# Designing a nanobody against bacterial glutaredoxin

The target is a bacterial glutaredoxin: MDSLILKNQITIFTTTYCPYCTFAKDFLTRNALPFVEIDVTGNTSFREDLVKKTGGRTTVPQIFIGETSIGGYDDLMALSKTNNFEKLLKNAGIMLKNPLD

The starting nanobody, numbered sequentially along its chain: QVQLQESGGGLVQAGGSLRLSCAKSGRSDDILNYGWFRQAPGKEREFVAAINVASGRTNYADSVKGRFTILRDKGMNTAYLQMNSLEPEDTAVYYCAAEAVTPDGRGGFQFWGQGTQVTVSS

All structures and effects on binding here are a computational model's estimates, not measurements.

## CDR1 and CDR3

If D to P at position 30 were the only difference from the starting design, our reference, would predicted binding remain the same?

Result: No, it would fall sharply. The binder's D30, in CDR1, forms a salt bridge with K87 on a target helix. Proline removes the charge and constrains the backbone, either of which may explain why the model cannot place this candidate reliably.

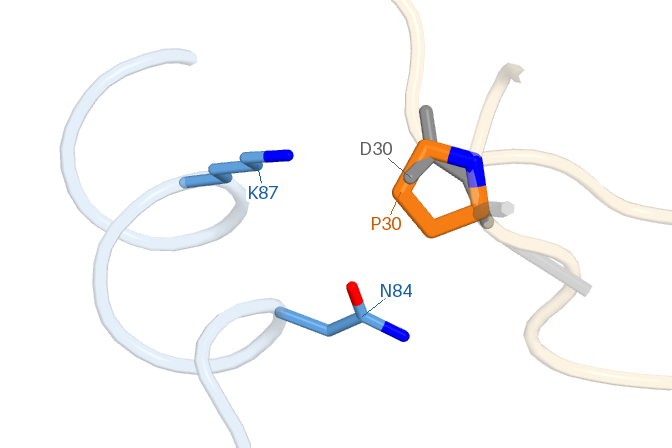
D to P at position 30 near target N84 and K87, with the old side chain gray, the new one orange and target residues blue. Here and below, any dashes link polar atoms that lie close in one sampled model; the text follows the consensus of the predictions, so the two can differ.

What verdict would you give R to Y at position 106?

Result: Very unfavourable; predicted binding drops steeply. This CDR3 arginine only grazes target E67 and T68, yet the tyrosine candidate has no dependable binding geometry. Such faint contacts do not explain the loss.

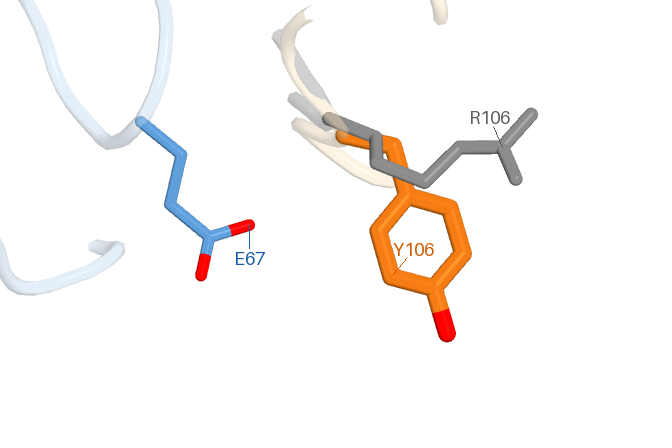
R to Y at position 106, with target E67.

Suppose the reference acquires L to F at position 32 and V to L at position 101. Which way does binding move?

Result: Far downward, most likely. The binder's L32 in CDR1 and V101 in CDR3 both rest against target N84 and L88. With both enlarged, no convincing complex emerges. Crowding is plausible, but neither mutation can be blamed individually.

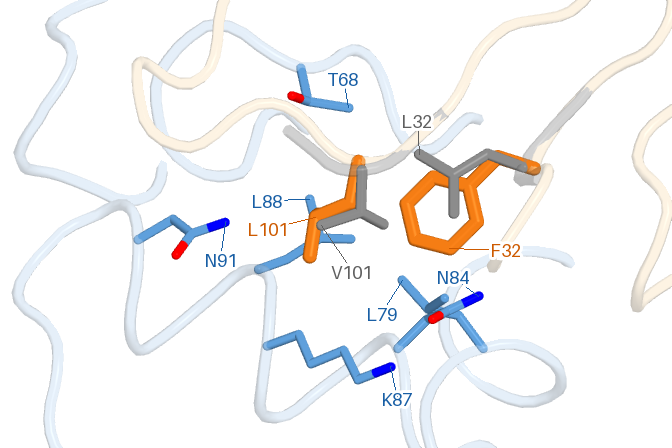
L to F at position 32 and V to L at position 101, overlaid on the earlier pose near target N84 and L88.

You need a binder at least as good as the reference. Does G to F at position 107 clear that bar?

Result: No, it is predicted to fall far short. This CDR3 glycine brushes target E67 and T68, and with phenylalanine the placement becomes uncertain. The loop may need glycine's small size or flexibility.

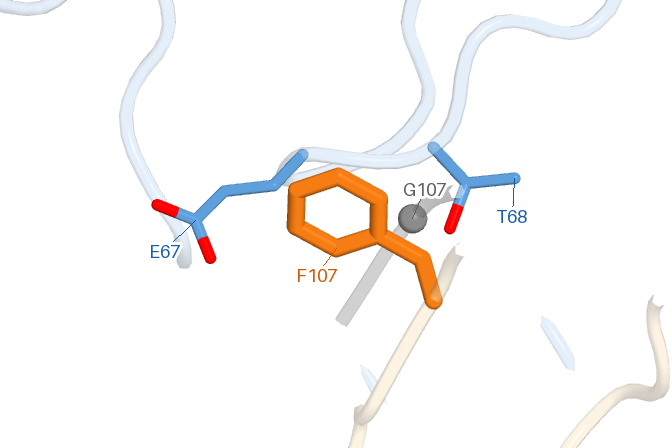
G to F at position 107, with target E67 and T68.

## CDR2 and the target's aspartates

Does R to S at position 57 sacrifice binding strength?

Result: No, predicted strength improves. The binder's arginine forms salt bridges with target D74 and D75, whereas serine makes a hydrogen bond to D75. A short polar group may fit better than a long, flexible one that must be held still. This candidate becomes the reference.

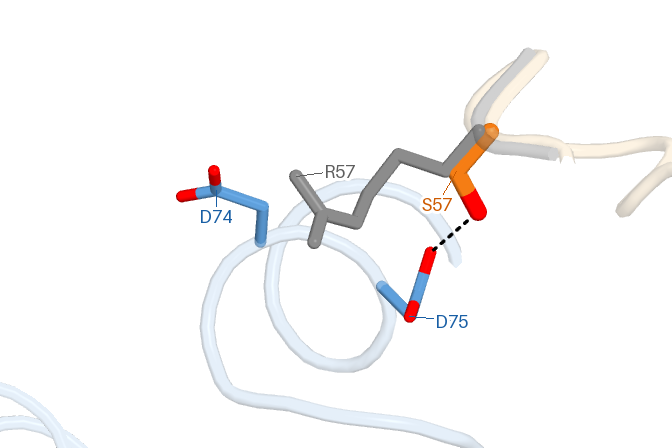
R to S at binder position 57, with target D74 and D75.

With S to K at position 57, does the binder become less sticky?

Result: Yes, less sticky in the model. Lysine trades the hydrogen bond to target D75 for packing and a salt bridge with D74. Both long, positive side chains trail serine, suggesting that fit matters more here than pairing charges.

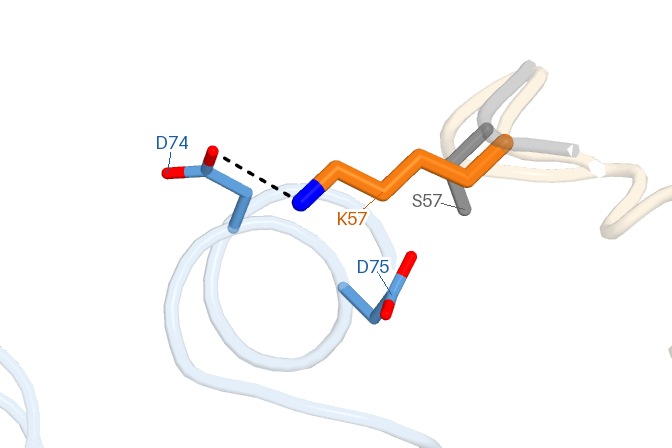
S to K at binder position 57, with target D74 and D75.

If S to L at position 55 were the only change, would binding hold steady?

Result: No, it is expected to decline steeply. The binder's S55 nestles against target D75 and hydrogen-bonds to it. The leucine candidate cannot be positioned with confidence, perhaps because a bulky hydrocarbon offers that carboxylate no partner.

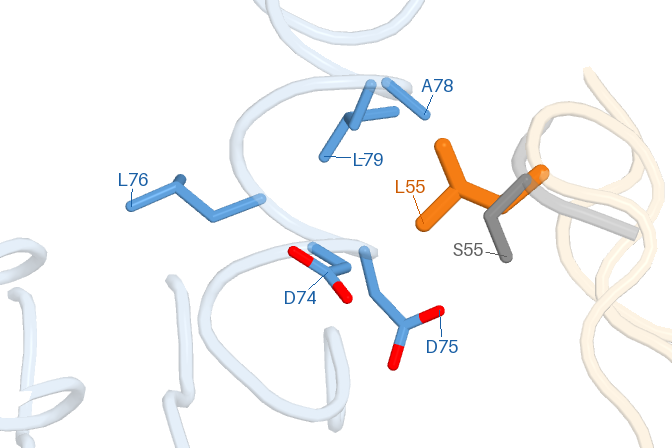
S to L at position 55, overlaid on the earlier pose near target D74, D75 and A78.

## CDR3 beside the target's strand

How would you judge E to D at position 99?

Result: Unfavourable; computed binding goes down. The binder's glutamate skims target T68 and S69, while the shorter aspartate skims only S69. The charge is unchanged, so reach may matter, though these contacts are thin evidence.

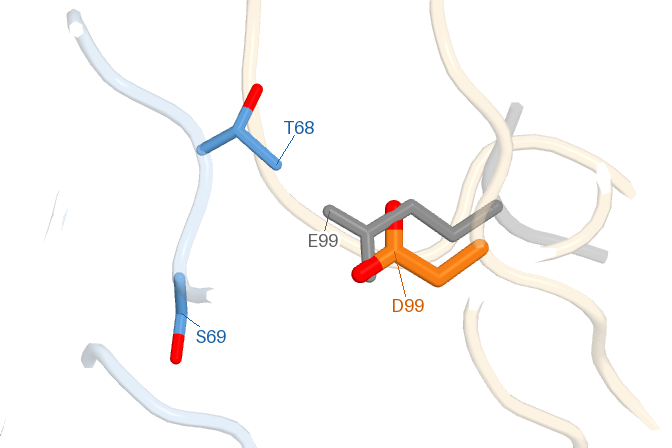
E to D at position 99, with target T68 and S69.

If the reference takes on G to L at position 107, where does binding go?

Result: Sharply downward, the model predicts. In the current reference, the binder's G107 makes a backbone-to-backbone hydrogen bond with target E67. Leucine yields no trustworthy complex, possibly because a side chain hinders that close approach.

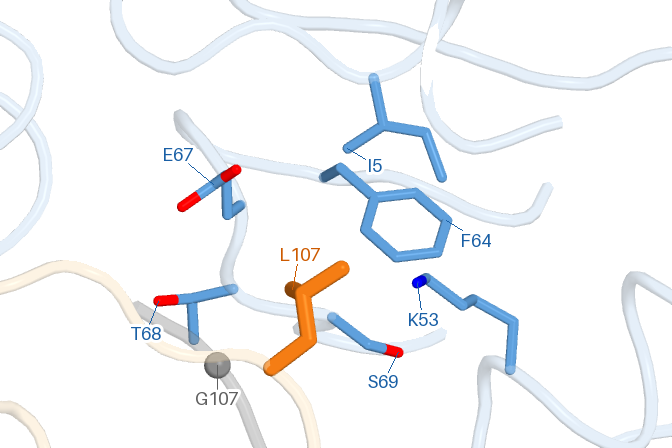
G to L at position 107, with target residues including E67, T68 and S69.

Does G to D at position 107 at least match the reference?

Result: No, its predicted binding is far weaker. Again no reliable arrangement replaces the one with the backbone bond to target E67. Charge repulsion could contribute, but phenylalanine and leucine also fare badly, pointing to the loss of glycine itself.

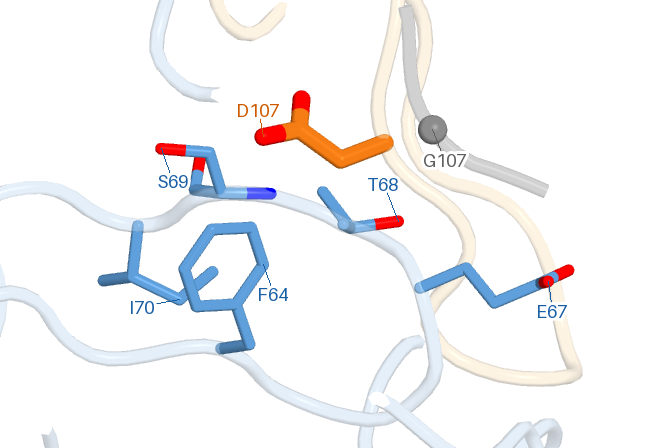
G to D at position 107, overlaid on the earlier pose near target E67, T68 and S69.

## Along the CDR1 and CDR3 loops

Does I to V at position 31 cost binding strength?

Result: No, predicted strength is about the same. Either CDR1 side chain makes only glancing contact with target N84, so the missing carbon probably contributes little. The reference keeps isoleucine.

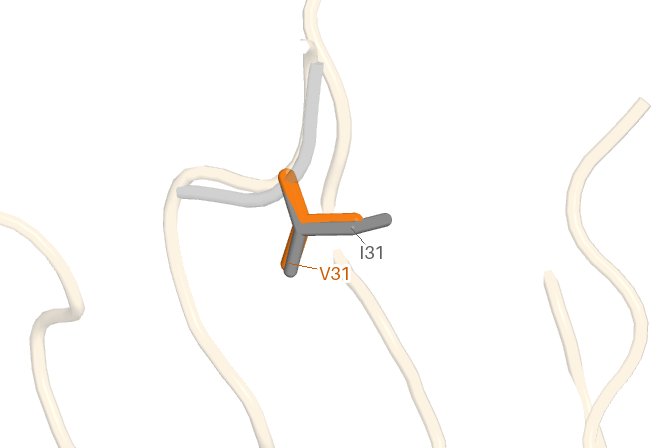
I to V at position 31, with no target residue close enough to draw.

Does D to H at position 30 loosen the binder's grip?

Result: Yes, the modelled grip weakens. Histidine loses the salt bridge to target K87 and merely brushes N84. Together with the proline result, this suggests that the negative charge is useful.

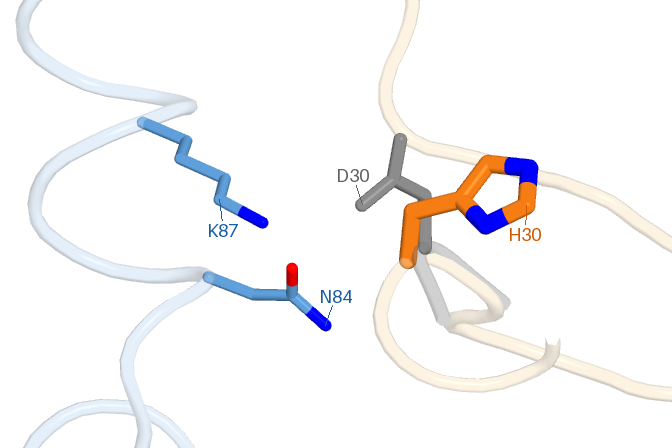
D to H at position 30, with target N84 and K87.

With T to L at position 102 and P to E at position 103, would binding remain the same?

Result: No, it is predicted to increase. In CDR3, position 102 keeps its backbone hydrogen bond to target N91, and position 103 still only grazes that residue. These contacts do not explain the gain, and neither mutation is tested alone. Both enter the reference.

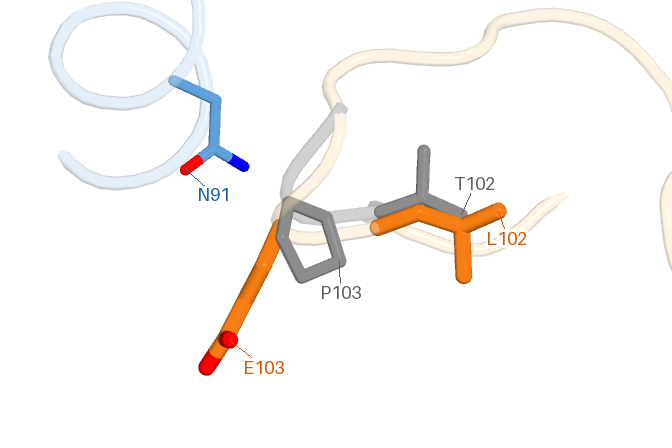
T to L at position 102 and P to E at position 103, with target N91.

What is your verdict on G to Y at position 107?

Result: Unfavourable; predicted binding goes down. Glycine lightly touches target E67 and T68 in this reference, while tyrosine lies against E67 and hydrogen-bonds to it. The binder's N59 also gains a hydrogen bond to the backbone of target G55. The added contacts apparently cannot make up for losing glycine.

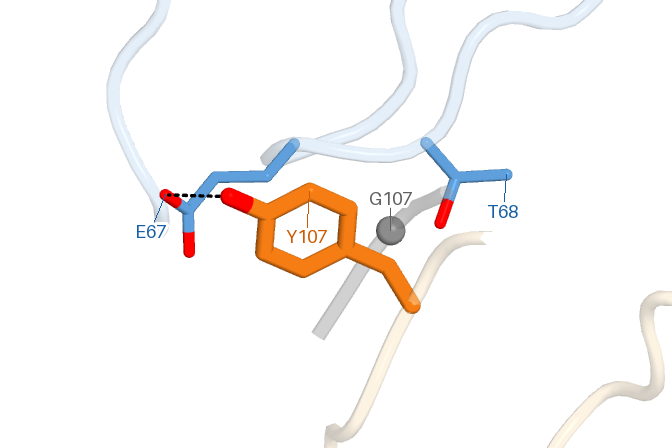
G to Y at position 107, with target E67 and T68.

Imagine D to S at position 30 together with S to G at position 57. Which direction does binding take?

Result: Downward, in the prediction. The binder's S30 only skims target N84 and K87, losing the salt bridge, and its G57 cannot keep serine's hydrogen bond to target D75. Either loss could be responsible.

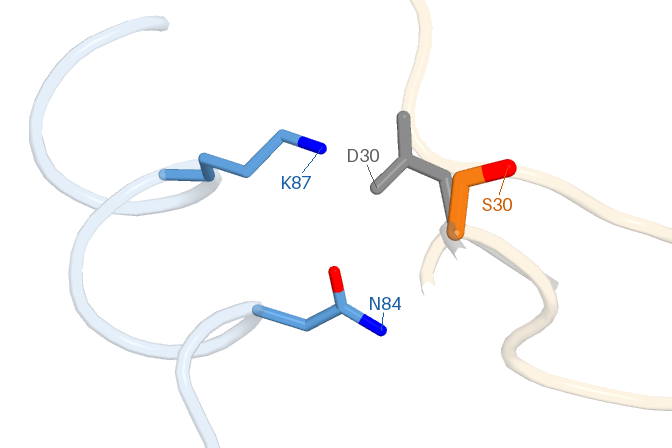
D to S at position 30, with target N84 and K87.

Is a candidate with D to Q at position 30 and E to Q at position 99 at least as good as the reference?

Result: No, it is expected to fall short. The binder's Q30 gives up the salt bridge to target K87 and just brushes N84, while Q99 keeps glutamate's faint contacts with target T68 and S69. The lost bridge fits the earlier pattern, although this pair cannot isolate it.

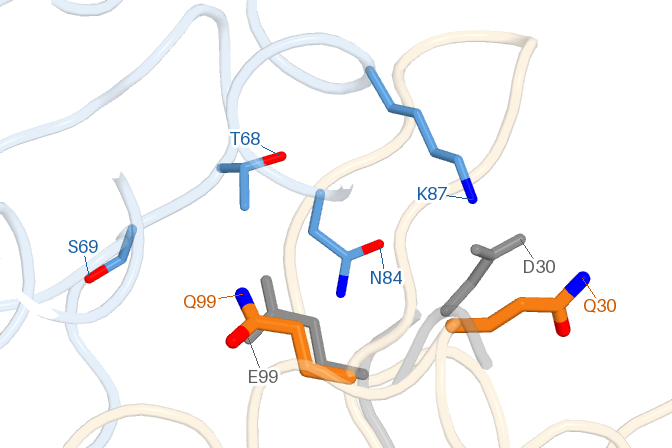
D to Q at position 30 and E to Q at position 99, with target T68, S69, N84 and K87.

## CDR2 and the neighbouring framework

Does N to F at position 52 give up binding strength?

Result: No, computed strength improves. This CDR2 asparagine hardly reaches target R57, I70 and D75, whereas phenylalanine packs against all three and G71. The ring probably fills an underused space.

The binder's S57 also switches from target D75 to target R57, making hydrogen bonds that include one through the backbone. The binder's N59 gains a hydrogen bond to the backbone of target G55. This candidate becomes the reference.

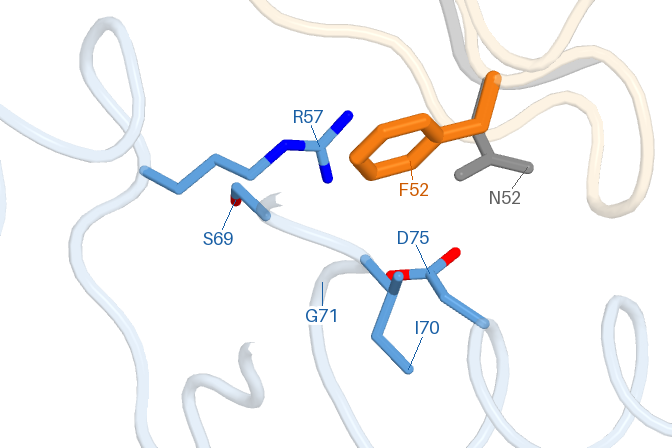
N to F at position 52, with target R57, S69, I70, G71 and D75.

With S to R at position 57 and N to Y at position 59, does the binder become less sticky?

Result: Yes, much less so in the model, which finds no credible complex. The pair disturbs binder S57's hydrogen bonds to target R57, along with binder N59's bond to target G55 and its packing against target G56 and R57. Added bulk or repulsion between the arginines could be at fault, but the mutations' effects cannot be separated.

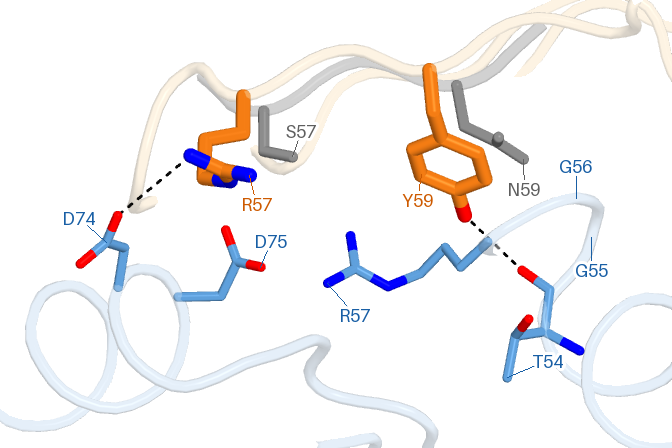
S to R at binder position 57 and N to Y at position 59, with target residues including G55, G56, R57 and D75.

## What this target wants

The best design carries N to F at position 52, R to S at 57, T to L at 102 and P to E at 103. It is predicted to bind far better than the starting design, with a confidently modelled interface.

Its sequence is: QVQLQESGGGLVQAGGSLRLSCAKSGRSDDILNYGWFRQAPGKEREFVAAIFVASGSTNYADSVKGRFTILRDKGMNTAYLQMNSLEPEDTAVYYCAAEAVLEDGRGGFQFWGQGTQVTVSS

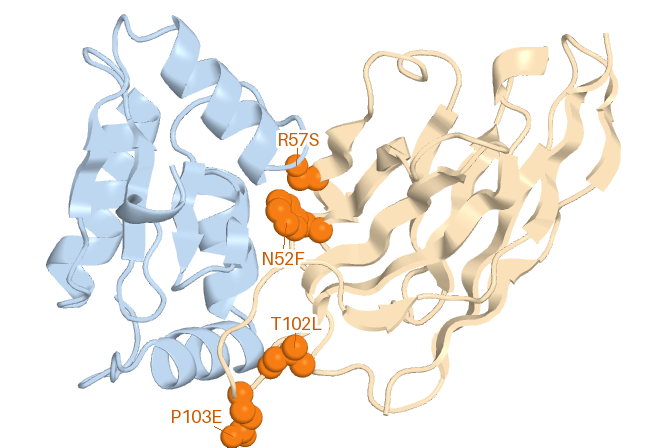
The final complex, with the target pale blue, the binder pale orange and side chains that differ from the start as orange spheres.

In CDR2, the predictions favor an aromatic ring at position 52 against target R57, I70, G71 and D75. Around it they favor compact polar residues: binder S55 for target D75, binder S57 for target R57, and binder N59 for the backbone of target G55.

In CDR1, they favor aspartate at position 30, which joins binder D29 in forming salt bridges to target K87. The binder's L32 and V101 supply moderately sized hydrophobic side chains against target N84 and L88. In CDR3, the favored residues are E99, R106, G107 and the pair L102 and E103, with backbone hydrogen bonds from position 102 to target N91 and from D104 to target K7.

The predictions argue against removing the charge at binder position 30, enlarging 32 and 101 together, placing leucine at 55 or a long positive side chain at 57, and replacing glycine at 107, even when the replacement adds contacts.